Interviewer: The target is a thiamine-binding protein from Oceanidesulfovibrio.

Target sequence: MSVILNISIFPLDKGENLGEYVARAMNVIKASGLPYVMGPMGTAIEGASVQEVLELAARCYAELEPDCERVYMMMNVDARKGRTEGLRTKVESVQAKMAGGTA

Starting nanobody: EVQLVESGGGLVQPGGSLRLSCAASGVTFNVFLMGWFRQAPGKGREFVATHILLGGTWRTNYADSVKGRFTISRDNAGNSVYLQMNSLRAEDTAVYYCLFMRAPGPDGPRGGEYWGQGTQVTVSS

Folding the sequences together gives this model.
């Protein structure tokens, strides 16, 4: 089973100074060792269950909680039975269709 | 407060082995992540290996560059984490840092990430 979480998380009480806080949350994702892809609108993470990707998201929030009075977190979850390496495969499938070919 | 002390670094020839240790003192309850990162000169800090508790199960993950050569382990009490490094290569030269992450708990302590001060590993003929 492959579960892809896209997450964007940042404080709302720090004005324009978000970089440090976003970096701390991203360190949790990086240290998890789960496959991930950083993008401009958030970070995609692949896990084996909905429970584990949502728990990782909660860990990202917990990293910001001591310093931040208000945190905004956006999450989308795509869970599919029988999928492995979903981040790599999903991106490669779209790229093949953009080139006009079938894989 | 958690304090982490790494040891076991040093100079070794290519193909050699080293075993890194990281001992935690202080509070180790609610630790959900124990891992190793490294930083080579002029580069950013790179993920190496982790034990992480997710979904009620401890998982072990490795960077692709070290799979099959490095093994992370921990003692029974969870106060120490180790990195066995075999078949070392020049590109493994870096300062190695251990990392513990602790979740906030109902018992009051705030969550946080805790880094050791680093131990130098140099792979050179």
């Amino acid at each position: 089973m492959s579960v892809i979480l896209n997450i964007s998380i940042f404080p709302l009480d720090k004005g324009e100074n978000l970089g440090e806080y976003v970096a701390r949350a991203m360190n949790v994702i990086k240290a998890s060792g789960l496959p991930y892809v950083m993008g401009p609108m958030g970070t995609a993470i692949e896990g084996a269950s909905v429970q584990e990707v949502l728990e990782l998201a909660a860990r990202c929030y917990a990293e910001l909680e001591p310093d931040c009075e208000r945190v905004y977190m956006m999450m989308n979850v795509d869970a599919r039975k029988g999928r492995t390496e979903g981040l790599r495969t999903k991106v490669e499938s779209v790229q093949a269709k953009m080139a006009g070919g079938t894989a | 407060e958690v304090q982490l002390v790494e040891s076991g670094g040093g100079l070794v020839q290519p193909g050699g082995s080293l075993r890194l240790s990281c001992a935690a003192s202080g509070v180790t309850f609610n630790v959900f992540l124990m891992g190793w990162f490294r930083q080579a000169p002029g580069k950013g800090r790179e993920f190496v290996a982790t034990h992480i508790l997710l979904g009620g199960t401890w998982r072990t993950n490795y960077a692709d560059s070290v799979k099959g050569r490095f093994t992370i382990s921990r003692d029974n009490a969870g106060n120490s984490v180790y990195l066995q490094m075999n078949s070392l290569r020049a590109e493994d030269t870096a300062v190695y840092y251990c990392l513990f992450m602790r979740a906030p708990g109902p018992d009051g302590p705030r969550g946080g990430e805790y880094w050791g001060q680093g131990t130098q590993v140099t792979v050179s003929s």

Designer: Every structure and outcome here is predicted; nothing is measured.

Interviewer: In the first trial, are the binder mutations Gly55→Ile and Leu99→Phe enhancing, neutral or detrimental?

Designer: Strongly detrimental to predicted affinity. Gly55 in CDR2 makes a backbone hydrogen bond to target Glu55, and Leu99 in CDR3 grazes target Ala31. The bulkier variant has no reliable placement, and neither mutation can be blamed alone.

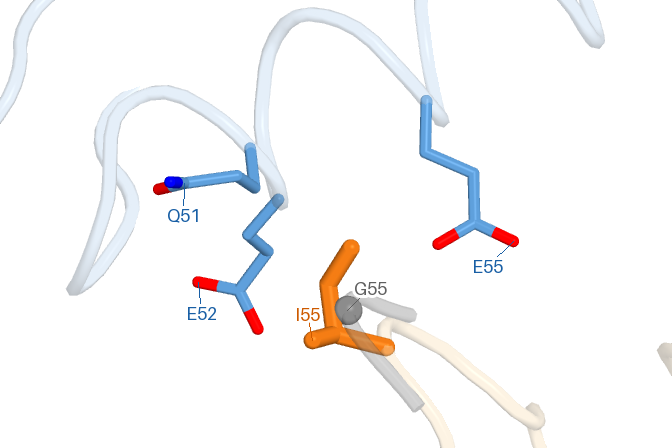
Gly55→Ile, old residue gray and new orange, with target Gln51, Glu52 and Glu55 in blue. Dashes in these pictures mark polar contacts in a single prediction; some don't hold up in repeat predictions, and the text doesn't count them.

Interviewer: What happens if we go with Leu33→Ile, Arg59→Lys and Leu99→Gln?

Designer: Predicted binding gets much weaker. Originally, Leu33 rests against target Ala31, Leu99 brushes it, and binder Arg59 forms a salt bridge with target Glu52. Although two mutations are conservative, the pose becomes uncertain.

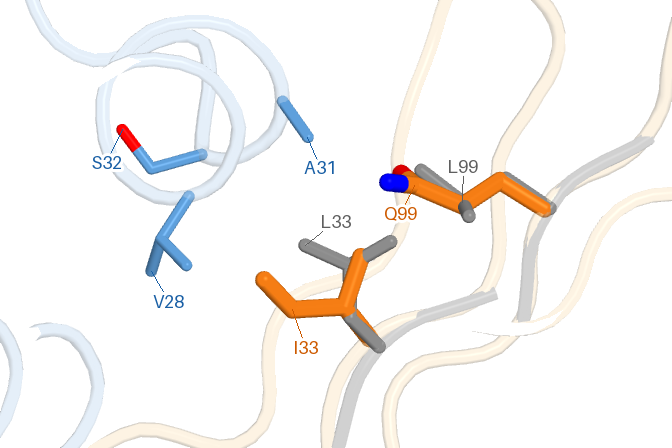
Leu33→Ile and Leu99→Gln overlaid on the earlier pose, by target Val28, Ala31 and Ser32.

Interviewer: Does Gly111→Tyr improve, impair or maintain binding?

Designer: I expect it to impair binding severely. Gly111 has no lasting target contact, so lost contacts cannot explain why the variant finds no convincing pose. CDR3 may need glycine's flexibility or small size.

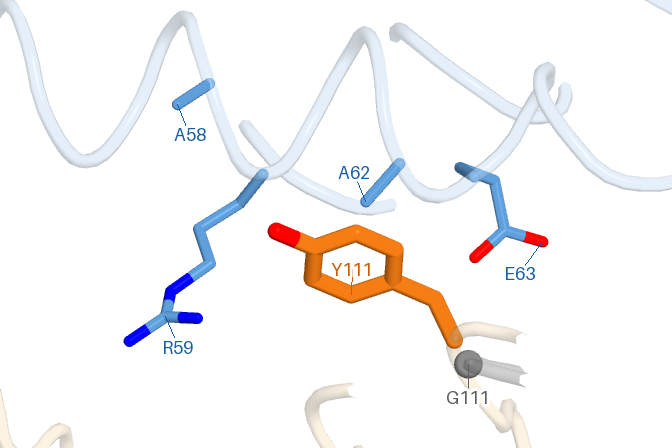
Gly111→Tyr overlaid on the earlier pose, by target Arg59, Ala62 and Glu63.

Interviewer: How do Leu33→Tyr and Arg110→Leu affect recognition?

Designer: Predicted recognition suffers badly. Leu33 meets target Ala31 and Arg110 meets target Pro66, but their replacements cannot be placed reliably. Tyrosine might crowd the helix, though this trial doesn't isolate it.

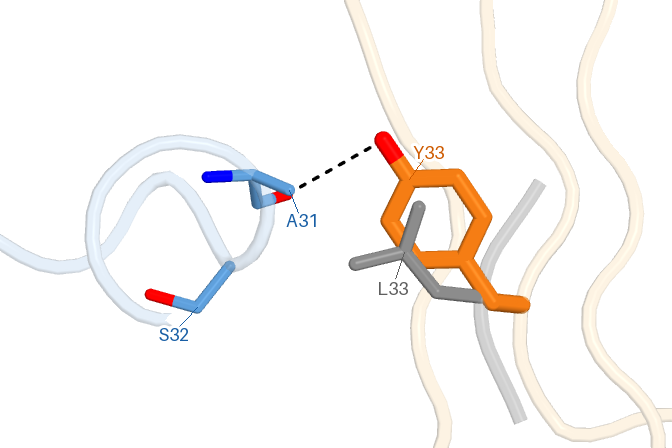
Leu33→Tyr with target Ala31 and Ser32.

Interviewer: Is Leu54→Ile an upgrade or a downgrade?

Designer: A large predicted downgrade. Leu54 lies against target Glu52, Glu55 and Leu56; isoleucine leaves the docking uncertain. It is similarly hydrophobic but branches nearer the backbone, so shape probably matters here.

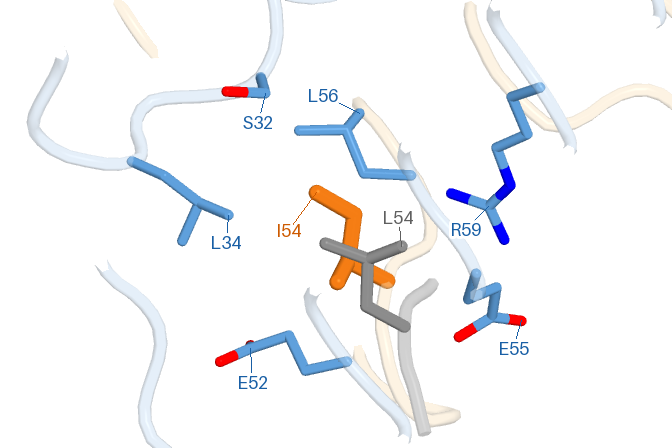
Leu54→Ile with target Glu52, Glu55 and Leu56.

Interviewer: Suppose we introduce Phe32→Leu, Leu99→Tyr and Pro104→Leu. What happens?

Designer: Predicted binding decreases sharply, and the starting design remains the current lead. Its Phe32 contacts target Arg59 and its Pro104 contacts target Ala62. The variant has no dependable pose to show which change matters.

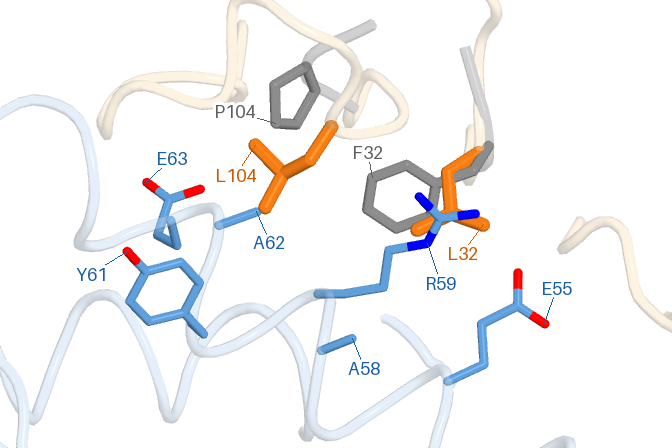
Pro104→Leu and Phe32→Leu overlaid on the earlier pose, by target Arg59 and Ala62.

Interviewer: How would you classify Pro104→Arg with Pro106→Arg?

Designer: Strongly enhancing, by prediction; both enter the current lead. Where Pro104 touched target Ala62, Arg104 forms a salt bridge with target Glu63 and lies against target Arg24, despite their like charges. Position 106, previously without a steady partner, bridges to target Glu65.

The pose shifts too: binder Phe32 reaches target Glu63, and binder Arg59 pairs with target Glu55. Binder Gly55 loses its hydrogen bond, while binder Glu113 escapes the like charge of target Glu63. Matching this acidic patch plausibly helps, though removing two prolines may also reshape the loop.

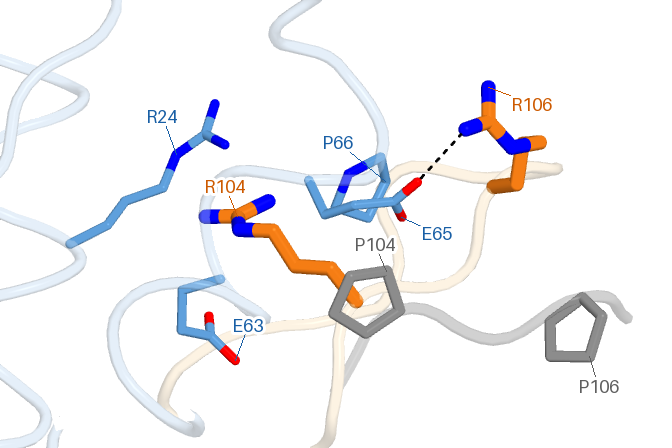
Pro104→Arg and Pro106→Arg by target Arg24, Glu63 and Glu65, with the old binder overlaid on the new pose.

Interviewer: What if we go with Arg104→Gln, Arg106→Met and Glu113→Met?

Designer: Modelled binding gets much weaker, with no trustworthy pose. Neutral replacements cannot keep the arginines' salt bridges, and methionine is a poor substitute for Glu113's hydrogen bond to target Asn27. Any of these could contribute.

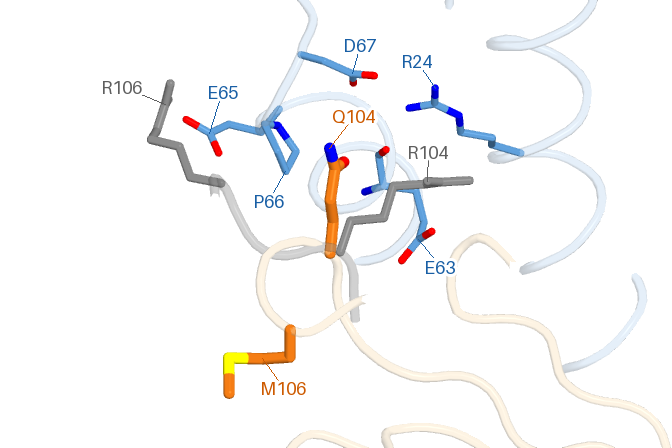
Arg104→Gln and Arg106→Met overlaid on the earlier pose, by target Arg24, Glu63 and Glu65.

Interviewer: What is your estimate for Phe32→His, Ile52→Phe and Arg104→Lys?

Designer: They are expected to impair binding greatly. Phe32 nestles among target Val28, Arg59 and Glu63, Ile52 touches target Ser32, and Arg104 pairs with target Glu63. Lysine preserves the charge, yet the combination has no clear placement.

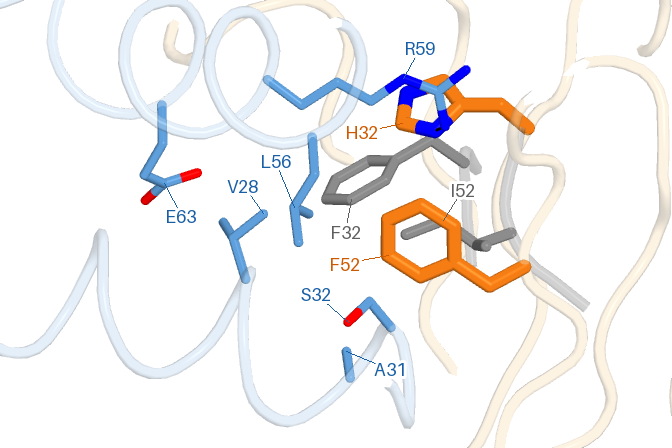
Ile52→Phe and Phe32→His with target Val28, Ser32, Arg59 and Glu63.

Interviewer: Can you help me understand Phe32→His alone?

Designer: Predicted recognition suffers greatly. Histidine keeps contact with target Arg59 and hydrogen-bonds to it, but loses target Val28 and Glu63. Binder Arg59 also loses its bridge to target Glu55. New hydrogen bonds apparently cannot replace the larger, nonpolar ring's packing.

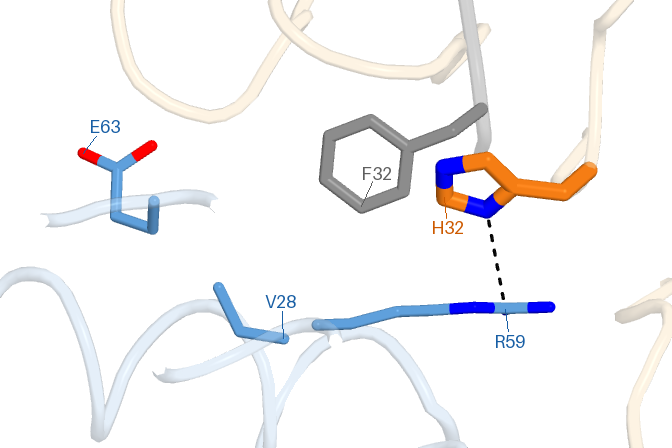
Phe32→His with target Val28, Arg59 and Glu63.

Interviewer: Are Met101→Arg, Ala103→Thr and Arg104→His an upgrade or a downgrade?

Designer: A steep computed downgrade, leaving the pose unresolved. Met101 covers target Asn27 and Val28, while Ala103 skims target Arg59 and Glu63. A charge beside that valine may be costly, and mostly neutral histidine is unlikely to preserve Arg104's salt bridge.

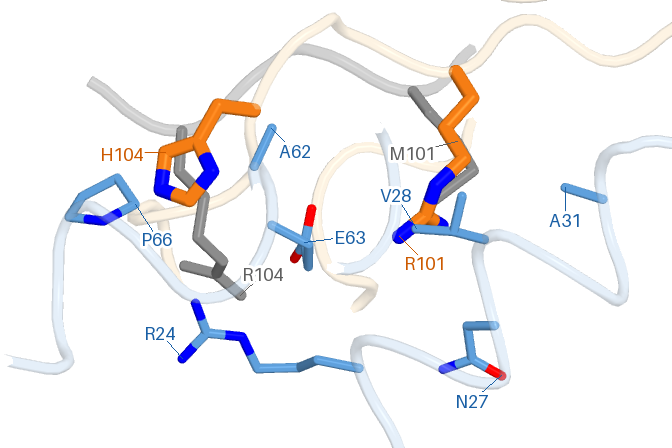
Arg104→His and Met101→Arg with target Arg24, Asn27, Val28 and Glu63.

Interviewer: Say we introduce Thr50→Ser and Arg104→Val. What follows?

Designer: Predicted binding decreases sharply. Thr50 sits against target Ser32, whereas serine hydrogen-bonds to the backbone of target Ala31 and Ser32. Val104 trades the salt bridge for contact with target Ala62, and the shifted pose returns binder Glu113 near target Glu63. Poorer charge matching is a plausible cause.

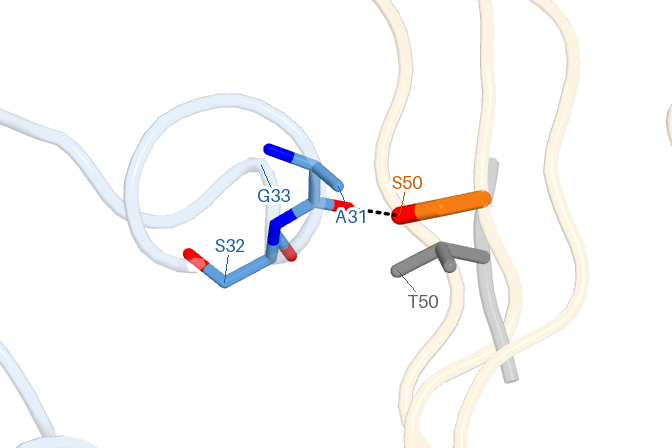
Thr50→Ser with target Ala31, Ser32 and Gly33.

Interviewer: Is Thr50→Gln with Gly105→Phe enhancing, neutral or detrimental?

Designer: Highly detrimental in the predictions. Thr50 meets target Ser32 at a helix end, and Gly105 just reaches target Pro66. The variant cannot be positioned with confidence; perhaps one or both larger side chains lack room.

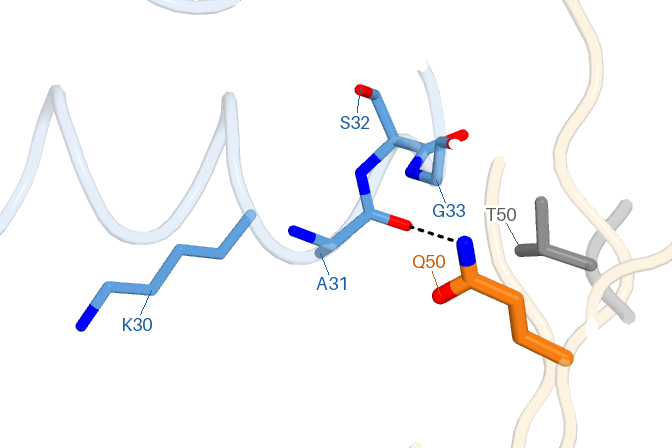
Thr50→Gln with target Lys30, Ala31, Ser32 and Gly33.

Interviewer: What happens with Leu33→Val, Arg59→Asn and Arg104→Asp?

Designer: Predicted binding gets far weaker, and the nanobody docks differently. Position 33 moves from target Ala31 to Val94, Asn59 has no steady partner, and Asp104 makes a backbone hydrogen bond to target Asn6. Losing the bridges to target Glu55 and Glu63 may unseat it.

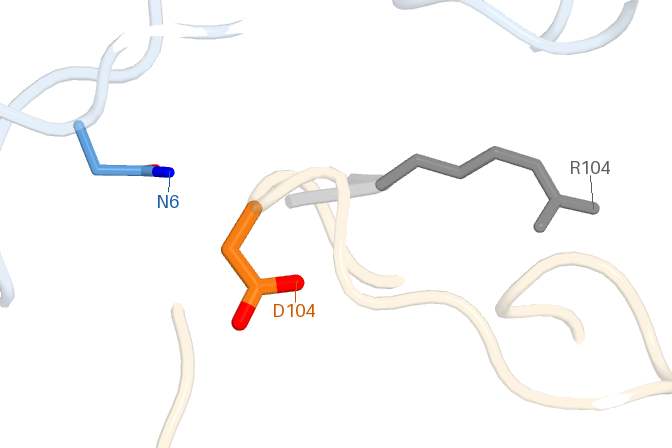
Arg104→Asp by target Asn6, with the old binder overlaid on the new pose.

Interviewer: Would Gly55→Val, Arg106→Ser and Gly108→Val improve, impair or maintain binding?

Designer: They are expected to impair it. Gly55 only grazes target Glu55; valine makes a backbone hydrogen bond there and contacts target Gln51 and Glu52. Position 108 has no steady contact either way. However, Ser106 loses the bridge to target Glu65, and binder Arg59 the one to target Glu55, which may outweigh the gains.

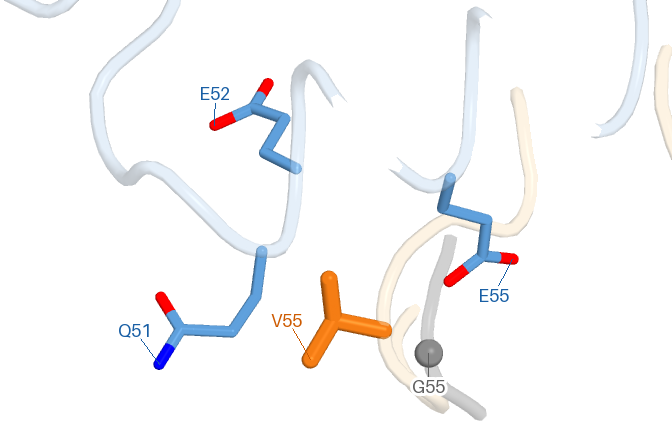
Gly55→Val by target Gln51, Glu52 and Glu55, with the old binder overlaid on the new pose.

Interviewer: How does Leu33→Val alone affect recognition?

Designer: Predicted recognition improves, and Val33 joins the current lead. Like leucine, it touches target Ala31. Binder Leu54 gains contact with target Arg59, while binder Phe37 loses target Ala31. The shorter side chain may allow better seating, a benefit its earlier companions apparently masked.

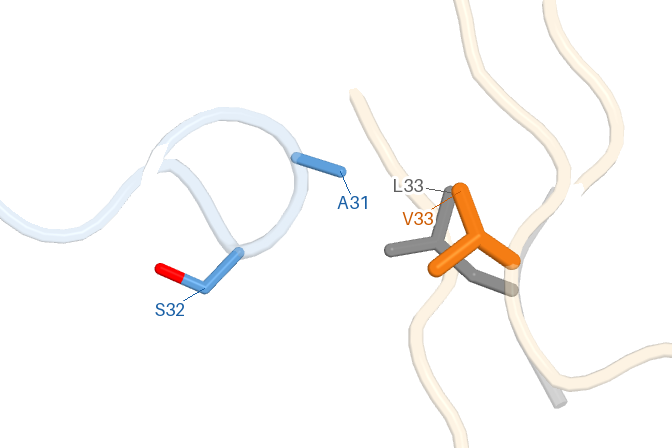
Leu33→Val with target Ala31 and Ser32.

Interviewer: Is Phe32→Leu an upgrade or a downgrade?

Designer: A major predicted downgrade. Leucine retains target Arg59 but loses target Val28 and Glu63. The pose shifts, and binder Val33, Thr50 and Leu54 each lose a contact. Alongside the histidine result, this suggests that neither hydrophobicity nor a ring alone is enough.

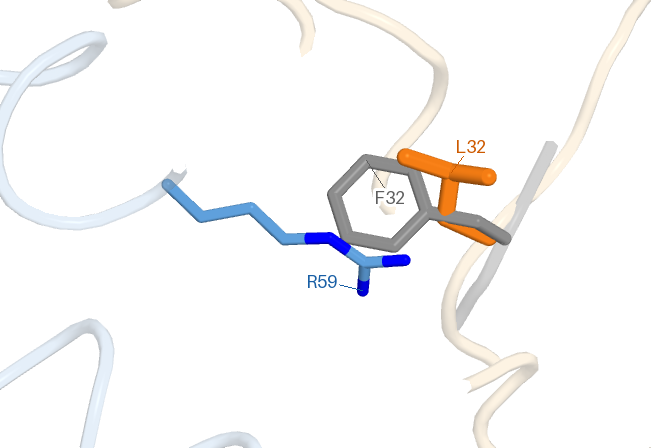
Phe32→Leu by target Arg59, with the old binder overlaid on the new pose.

Interviewer: Suppose we introduce Phe29→Ser, Gly105→Leu and Asp107→Gly. What happens?

Designer: Predicted binding increases, and all three enter the current lead. Contacts don't explain it: positions 29 and 107 have no steady partners before or after, and 105 still only brushes target Pro66. Removing a negative charge near an acidic surface might help.

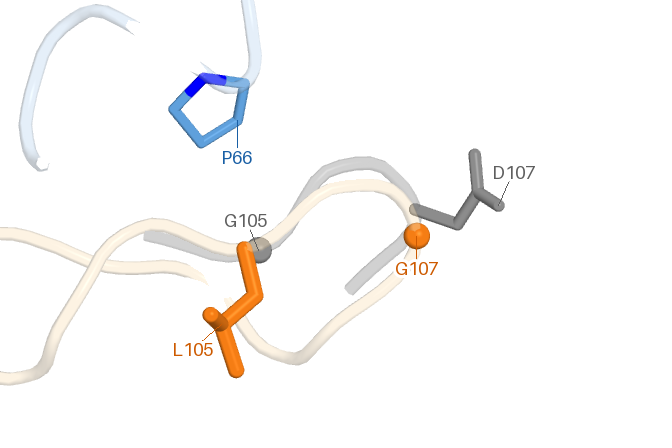
Gly105→Leu and Asp107→Gly with target Pro66.

Interviewer: Which design is best overall?

Designer: The one carrying Phe29→Ser, Leu33→Val, Pro104→Arg, Gly105→Leu, Pro106→Arg and Asp107→Gly. It is predicted to be far better than the start, with a confidently modelled interface.

Final sequence: EVQLVESGGGLVQPGGSLRLSCAASGVTSNVFVMGWFRQAPGKGREFVATHILLGGTWRTNYADSVKGRFTISRDNAGNSVYLQMNSLRAEDTAVYYCLFMRARLRGGPRGGEYWGQGTQVTVSS

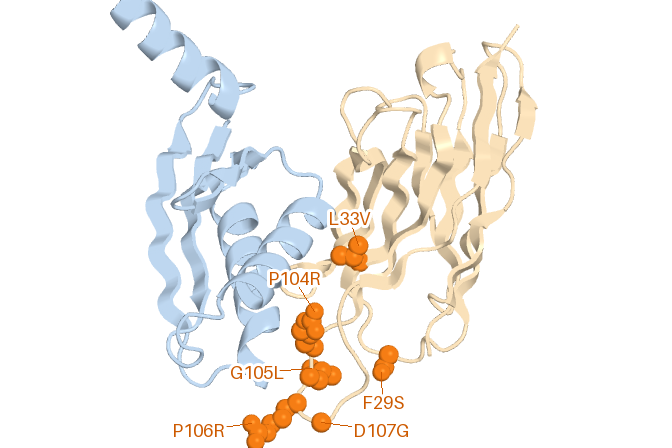
The final complex, target pale blue and binder pale orange, with side chains differing from the start as orange spheres.

Interviewer: What does this target want from a binder?

Designer: The predictions favor arginines facing its acidic helix: binder Arg59 against target Glu52 and Glu55, and binder Arg104 against target Glu63. Arg106 may help, though its bridge is not among the final contacts.

They also favor closely fitted nonpolar side chains: aromatic Phe32 among target Val28, Arg59 and Glu63, compact Val33 on target Ala31, and Leu54 along target Glu55, Leu56 and Arg59. Binder Ile52 and Met101 add packing. Polar Thr50 and Asn61 hydrogen-bond to the target backbone at Ala31 and Ser32, and Glu113 to target Asn27.

The predictions disfavor histidine or leucine at binder position 32, isoleucine at 54, tyrosine at 111, and combinations that remove the salt-bridging arginines.